# Fitting a nanobody to an archaeal PIN domain

How does a nanobody hold a patch of protein where greasy and charged side chains sit side by side? It has to cover the first kind without stranding the second. We face that problem on the helices and loops of a PIN domain-containing protein from unclassified Candidatus Bathyarchaeota. Every structure here, and every gain, loss or tie, is computed rather than measured.

The target: MTVLVDTGVLVAFHNTRDLNHDAATRLVKSIAGGEMGPAYTTDYVFDEAVTVALTRTGRPDLAVSLGRFILGQGTPPFMEMVNIDDETFARAWTLFTRHSQRGLSFTDCASLATMETMRIERIASFDTDFDGITSRTA

The starting nanobody: QVQLQESGGGLVQPGGSLRLSCAASGDTFFLNAIGWYRQSPGKQRELVATIDNDGNTYHVYSVKGRFTISRENAKNAWYLQMNSLKPEDTGVYYCHAGFFSGDESWGQGTQVTVSS

Backbone model:
């Protein structure tokens, strides 16, 4: 079994004031412990997560801390970061135009495209807009 | 749940040395960094030194060259080597753990008194 970790989980994990902080901490701990098999994220998710952390806190040190966590710097790595290539980008664009009315972002569609290419079975996300499109765990 | 236990405090003459130890027990899975803080009489608690999991250290200006933070990777233990102690270093020294989740944990503190 495999899992892709989306932005909302990482941001909630890193921010003690997030409404989903406790749920995200339990979820990240489960994933890091190997309970959901191999874990992935994307460079697009990385960009979004670090930028949101900076914007919400106004503190570059906290944004850097989240980036280090995702990259496995100073903590045992547990997620593989997949770089979005031209083929995956093109697929994400098709998915985005098809699903434009559902509220999924382009980053969400890049995650879906990555899941297809790599046969990733679930997305770890608090965003219910994935329901009916892919298997979501929260 | 991480519990931090400090030790190594005591009474020492000016110019002397002490080595503080901090031992961590419990779940250190998301530990990001360990710091030493001190609280002098009549003052607020202040940062003294930090060390992260990559071994990068920071020491505040007033202790740079006199204090050295370190860790033993084979043990959940961190140290503050304090040399050339001055009366102004007197205070309660606290070990602090910062986690990648943003959560924190503090030890109970150990007294350091520098007096002739």
């Amino acid at each position: 079994m495999t899992v892709l970790v989306d932005t909302g989980v990482l941001v909630a994990f890193h921010n003690t004031r997030d409404l989903n902080h406790d749920a995200a901490t339990r979820l990240v701990k489960s994933i890091a412990g190997g309970e959901m098999g191999p874990a992935y994220t994307t460079d697009y998710v990385f960009d979004e997560a670090v930028t949101v952390a900076l914007t919400r806190t106004g503190r570059p040190d906290l944004a850097v801390s989240l980036g280090r966590f995702i990259l496995g710097q100073g903590t045992p790595p547990f997620m593989e970061m997949v770089n979005i290539d031209d083929e995956t980008f093109a697929r994400a664009w098709t998915l985005f135009t098809r699903h434009s009315q559902r509220g999924l972002s382009f980053t969400d569609c890049a995650s879906l495209a990555t899941m297809e290419t790599m046969r990733i079975e679930r997305i770890a996300s608090f965003d219910t807009d994935f329901d009916g499109i892919t298997s979501r765990t929260a | 749940q991480v519990q931090l236990q400090e030790s190594g405090g005591g009474l020492v003459q000016p110019g002397g040395s002490l080595r503080l130890s901090c031992a961590a027990s419990g779940d250190t899975f998301f530990l990001n960094a360990i710091g030493w803080y001190r609280q002098s009489p009549g003052k607020q608690r202040e940062l003294v030194a930090t060390i992260d999991n990559d071994g990068n250290t920071y020491h505040v200006y007033s202790v740079k060259g006199r204090f050295t933070i370190s860790r033993e990777n084979a043990k959940n233990a961190w140290y503050l080597q304090m040399n050339s102690l001055k009366p102004e270093d007197t205070g309660v020294y606290y070990c602090h753990a910062g986690f990648f989740s943003g959560d924190e944990s503090w030890g109970q503190g150990t007294q350091v008194t520098v007096s002739s």

Numbering runs sequentially along each chain, not by an antibody scheme. Each candidate is built on, and compared with, the best design so far, which we call the template.

## 1. Position 27

We begin with D to I at position 27, in CDR1, where the aspartate forms a salt bridge with the target's K29. The replacement is predicted to diminish binding sharply. No reliable pose emerges, plausibly because isoleucine offers the lysine no countercharge.

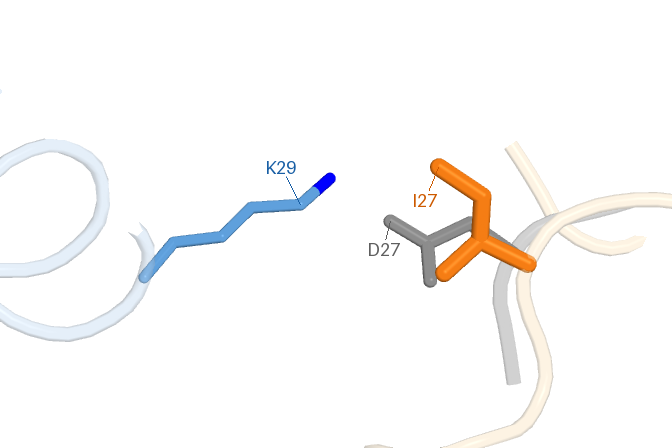
D to I at position 27 near target K29, overlaid on the earlier pose, with the old side chain gray, the new one orange and target residues blue. Throughout, dashed lines are the polar contacts of just the one model drawn; the text follows the consensus of the predictions, so the two can differ.

## 2. Positions 53 and 103

Next come N to G at position 53, in CDR2, and D to E at position 103, in CDR3. The asparagine rests on target G74 and hydrogen-bonds to its backbone; the aspartate only grazes target T16 and H21.

This candidate is predicted to bind far better and becomes the template. G53 hardly meets G74, but the longer E103 reaches a hydrogen bond with H21. The binder's D52 gains a salt bridge to target R68, and its F100 trades target G74 for S65. Extra reach and a roomier CDR2 may both help; we cannot divide the credit.

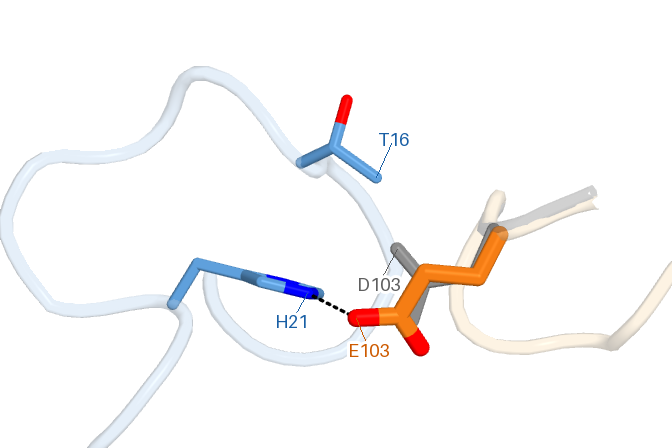
D to E at position 103, with target T16 and H21.

## 3. Positions 30 and 53

Now take F to D at position 30 and G to E at position 53. The glycine brushes target G74, while the phenylalanine nestles among target F13, V28, K29, A32, F69 and F78. The pair is predicted to be strongly deleterious, and the complex cannot be placed with confidence. Burying a charge in that greasy pocket is probably costly, though E53 may contribute.

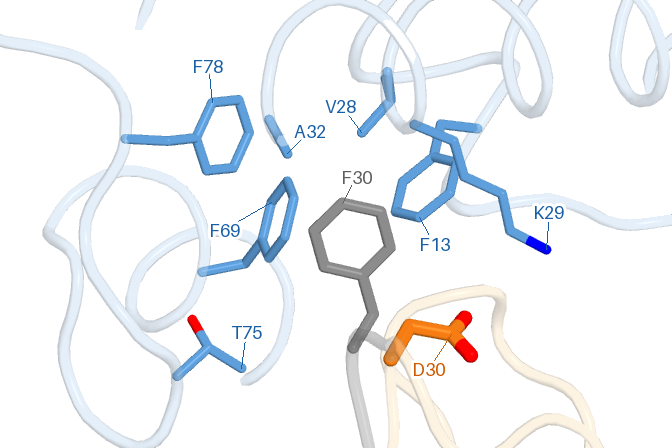
F to D at position 30, with target residues including F13, V28, F69 and F78.

## 4. Positions 100 and 102

In CDR3 we try F to I at position 100 and G to R at position 102. The ring lies against target S65, R68, F69 and T75; the glycine skims target H14 and T16. The candidate is predicted to bind much worse, with no dependable pose. Either the lost ring or the added bulk could be responsible.

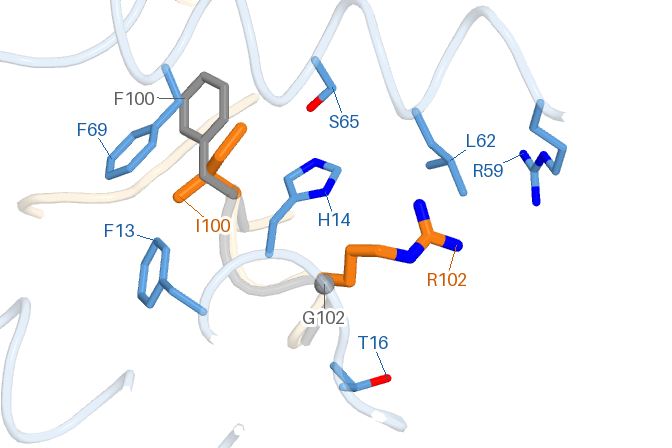
F to I at position 100 and G to R at position 102, near target H14, T16, S65 and F69.

## 5. Position 102

What about G to N at position 102 alone, at that light contact with target H14 and T16? It is predicted to diminish binding greatly, and the pose becomes uncertain. The loop may need glycine's small size or its backbone freedom.

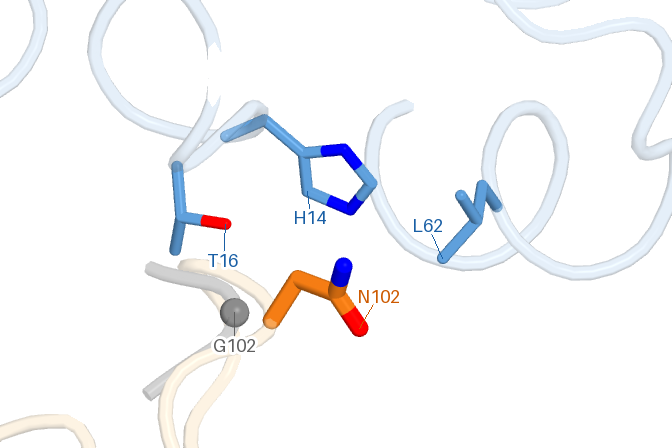
G to N at position 102, with target H14, T16 and L62.

## 6. Position 32

Back in CDR1, we make N to H at position 32, where the asparagine hydrogen-bonds to target R68. This is predicted to be deleterious. Histidine scarcely reaches target S65, and R68 loses both its salt bridge with binder D52 and its packing with binder F100. Perhaps the ring unsettles the arginine.

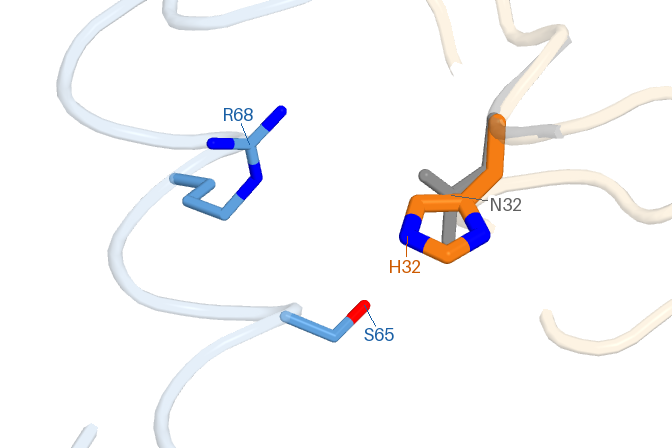
N to H at position 32, with target S65 and R68.

## 7. Positions 53 and 98

Here we combine G to S at position 53, which brushes target G74, with G to L at position 98, which has no steady target contact. The candidate is predicted to bind worse.

L98 finds no lasting partner. S53 packs on G74 and hydrogen-bonds to its backbone and to target R68, and binder N32 bonds to target S65. However, binder D52 loses R68, and binder F29 leaves target K29. The new bonds may not repay those losses, or leucine may disturb CDR3.

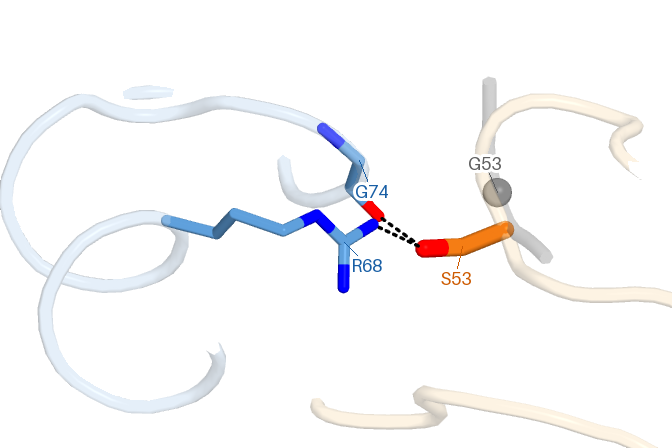
G to S at position 53, with target R68 and G74.

## 8. Position 54

Consider D to L at position 54, in CDR2. The aspartate pairs with target R68 and hydrogen-bonds to the backbone of target G74. The replacement is predicted to diminish binding.

Leucine lies against target G74, T75 and P76, and binder positions 53 and 54 form backbone hydrogen bonds with G74. But this position's salt bridge is gone, as are the binder's F30 contact with target A32, F100 contact with S65 and E103 bond to H21. Hugging this loop seems a poor exchange.

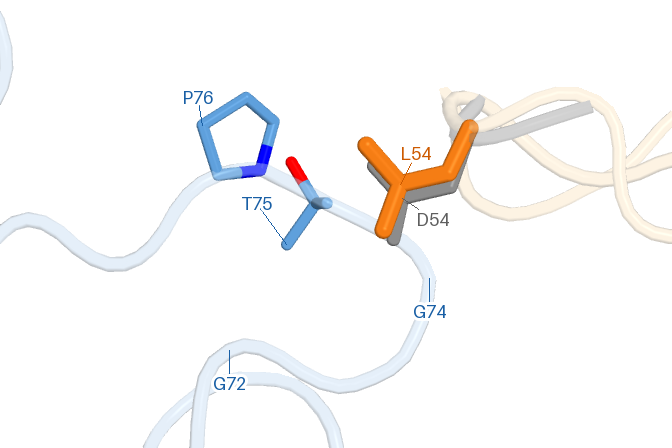
D to L at position 54 near target G74, T75 and P76, with the old binder overlaid on the new pose.

## 9. Positions 32 and 54

We now pair N to W at position 32 with D to N at position 54. Both original residues engage target R68, and the aspartate also bonds to target G74. Together they are predicted to be highly deleterious, leaving no trustworthy pose. Crowding the arginine and removing a countercharge are both plausible causes.

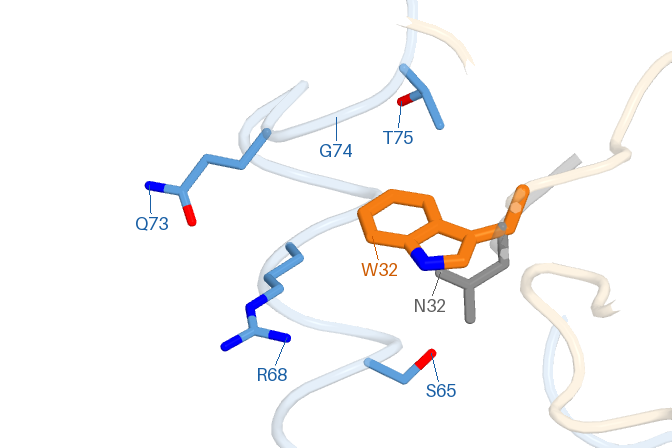
N to W at position 32, near target S65, R68 and G74.

## 10. Position 30

With F to W at position 30, we enlarge the ring that sits among target F13, V28, K29, A32, F69 and F78. This candidate is predicted to bind far worse.

Tryptophan touches the same residues. Binder N32 and F100 gain hydrogen bonds to target S65 and H14, while binder F29 loses target K29 and E103 loses H21. The contacts hardly explain so large a drop; the pocket may be too tight.

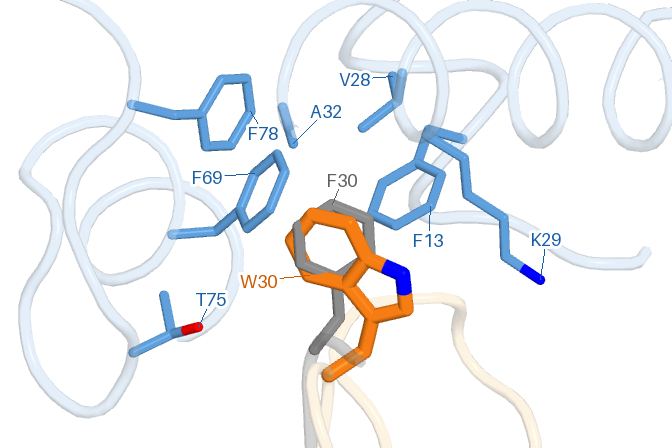
F to W at position 30, with target residues including F13, V28, F69 and F78.

## 11. Positions 54 and 101

Next are D to P at position 54, the partner of target R68 and G74, and S to R at position 101, which rests on target F13. The combination is predicted to diminish binding severely, and no convincing pose results. Proline removes a charge and constrains the backbone, while arginine may be too large; either could suffice.

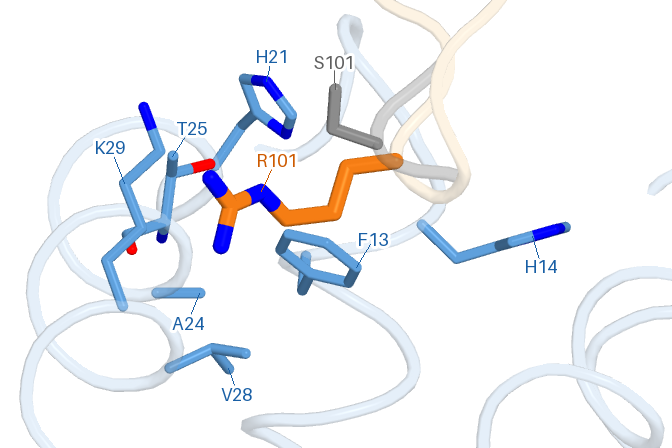
S to R at position 101 near target F13, H14 and H21, overlaid on the earlier pose.

## 12. Positions 100 and 101

Take F to L at position 100, against target S65, R68, F69 and T75, with S to G at position 101, against target F13. The candidate is predicted to bind much worse, and its placement is unresolved. Trimming both side chains probably leaves too little to pack with.

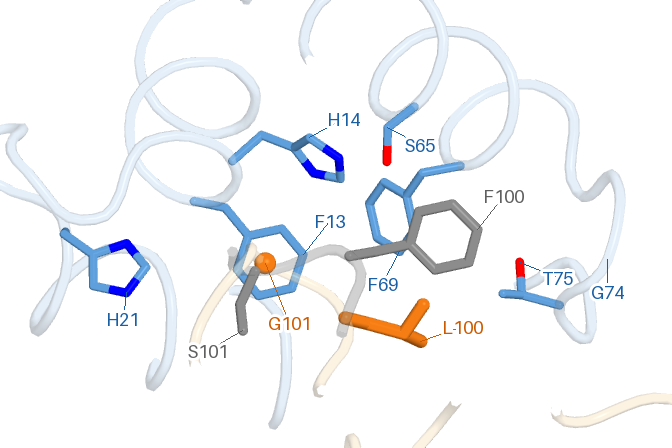
F to L at position 100 and S to G at position 101, near target F13, S65, F69 and T75.

## 13. Position 29

We turn to F to L at position 29, whose ring leans on target K29 and A32. The replacement is predicted to boost binding, and joins the template. Leucine keeps only the K29 contact, so the contacts do not explain the gain. A smaller side chain may simply settle more easily there.

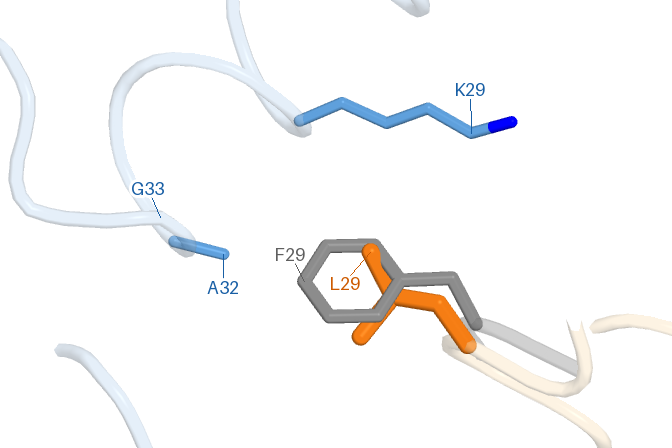
F to L at position 29, with target K29, A32 and G33.

## 14. Position 32

Now N to S at position 32 replaces the amide that bonds to target R68. This is predicted to be neutral, so the template stands. Serine makes no steady contact, suggesting that the hydrogen bond is dispensable and that histidine's earlier cost had another source, perhaps its bulk.

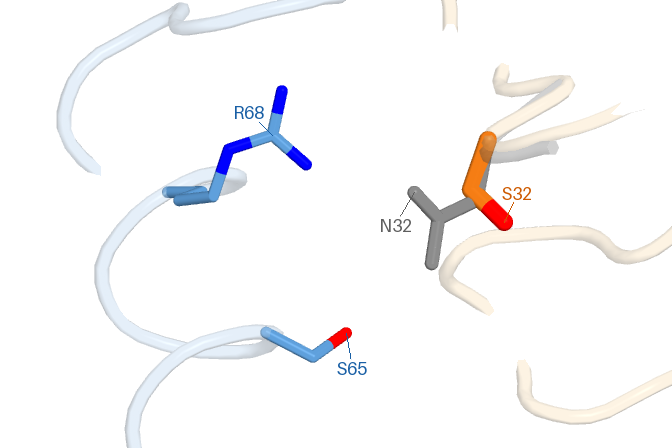
N to S at position 32, with target S65 and R68.

## 15. Position 102

G to A at position 102 adds one methyl group where the binder skims target H14 and T16. It is predicted to be strongly deleterious. Alanine keeps both light contacts, and binder F100 even gains a backbone hydrogen bond to H14. The contacts offer no explanation, but a loop shape requiring glycine would fit all three replacements here.

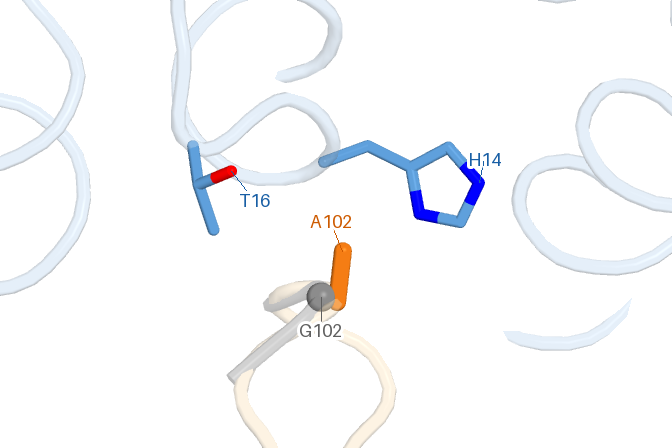
G to A at position 102, with target H14 and T16.

## 16. Position 100

F to H at position 100 puts a different ring against target S65, R68, F69 and T75. The candidate is predicted to bind far worse, without a credible pose. Histidine is smaller and more polar; taken with the isoleucine and leucine candidates, this suggests a need for a broad, nonpolar ring.

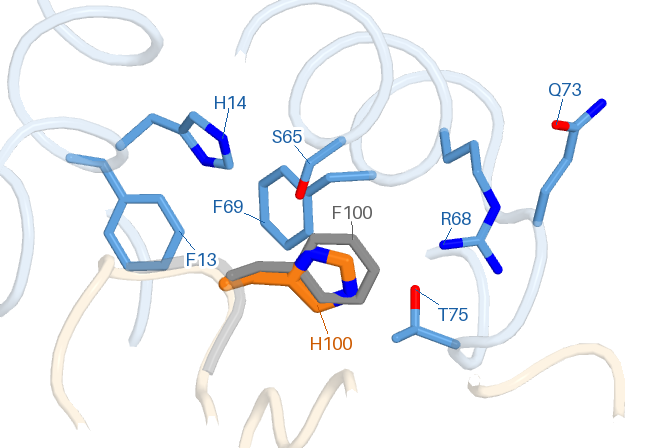
F to H at position 100, near target S65, R68, F69 and T75.

## 17. Position 32

We try N to E at position 32, again replacing the hydrogen-bond partner of target R68. This is predicted to be beneficial, and it enters the template. Glutamate hydrogen-bonds to target S65. A flexible, negative side chain may also suit the nearby arginine, although no salt bridge appears.

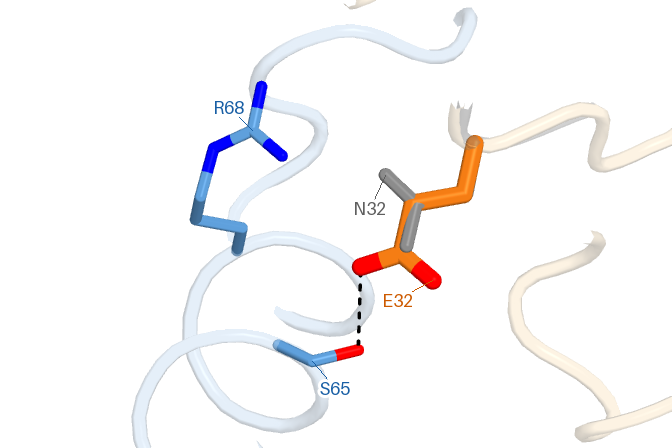
N to E at position 32, with target S65 and R68.

## What this target wants

The best design overall: QVQLQESGGGLVQPGGSLRLSCAASGDTLFLEAIGWYRQSPGKQRELVATIDGDGNTYHVYSVKGRFTISRENAKNAWYLQMNSLKPEDTGVYYCHAGFFSGEESWGQGTQVTVSS

It carries F to L at position 29, N to E at position 32, N to G at position 53 and D to E at position 103. It is predicted to bind far better than the starting nanobody, with a confidently modelled interface.

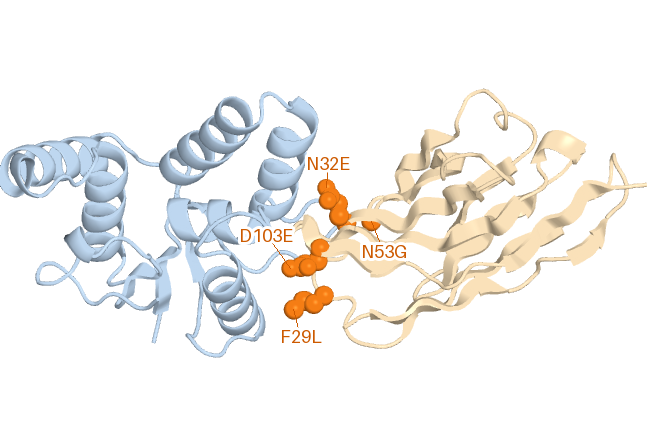
The whole final complex, target pale blue and binder pale orange, with side chains that differ from the start as orange spheres.

The predictions favor two phenylalanine anchors: binder F30 in the pocket lined by target F13, V28, F69 and F78, and binder F100 against target S65, R68, F69 and T75. Around them, they favor acidic side chains, with binder D27 facing target K29, D52 and D54 facing R68, and E32 reaching S65. Leucine suits binder position 29, and S101 stays against target F13. Binder G53 and E103, the latter bonded to target H21, are supported only as a pair.

The predictions argue against resizing either anchor, trading the acids at binder positions 27 and 54 for greasy side chains, placing a ring at position 32, or giving G102 any side chain.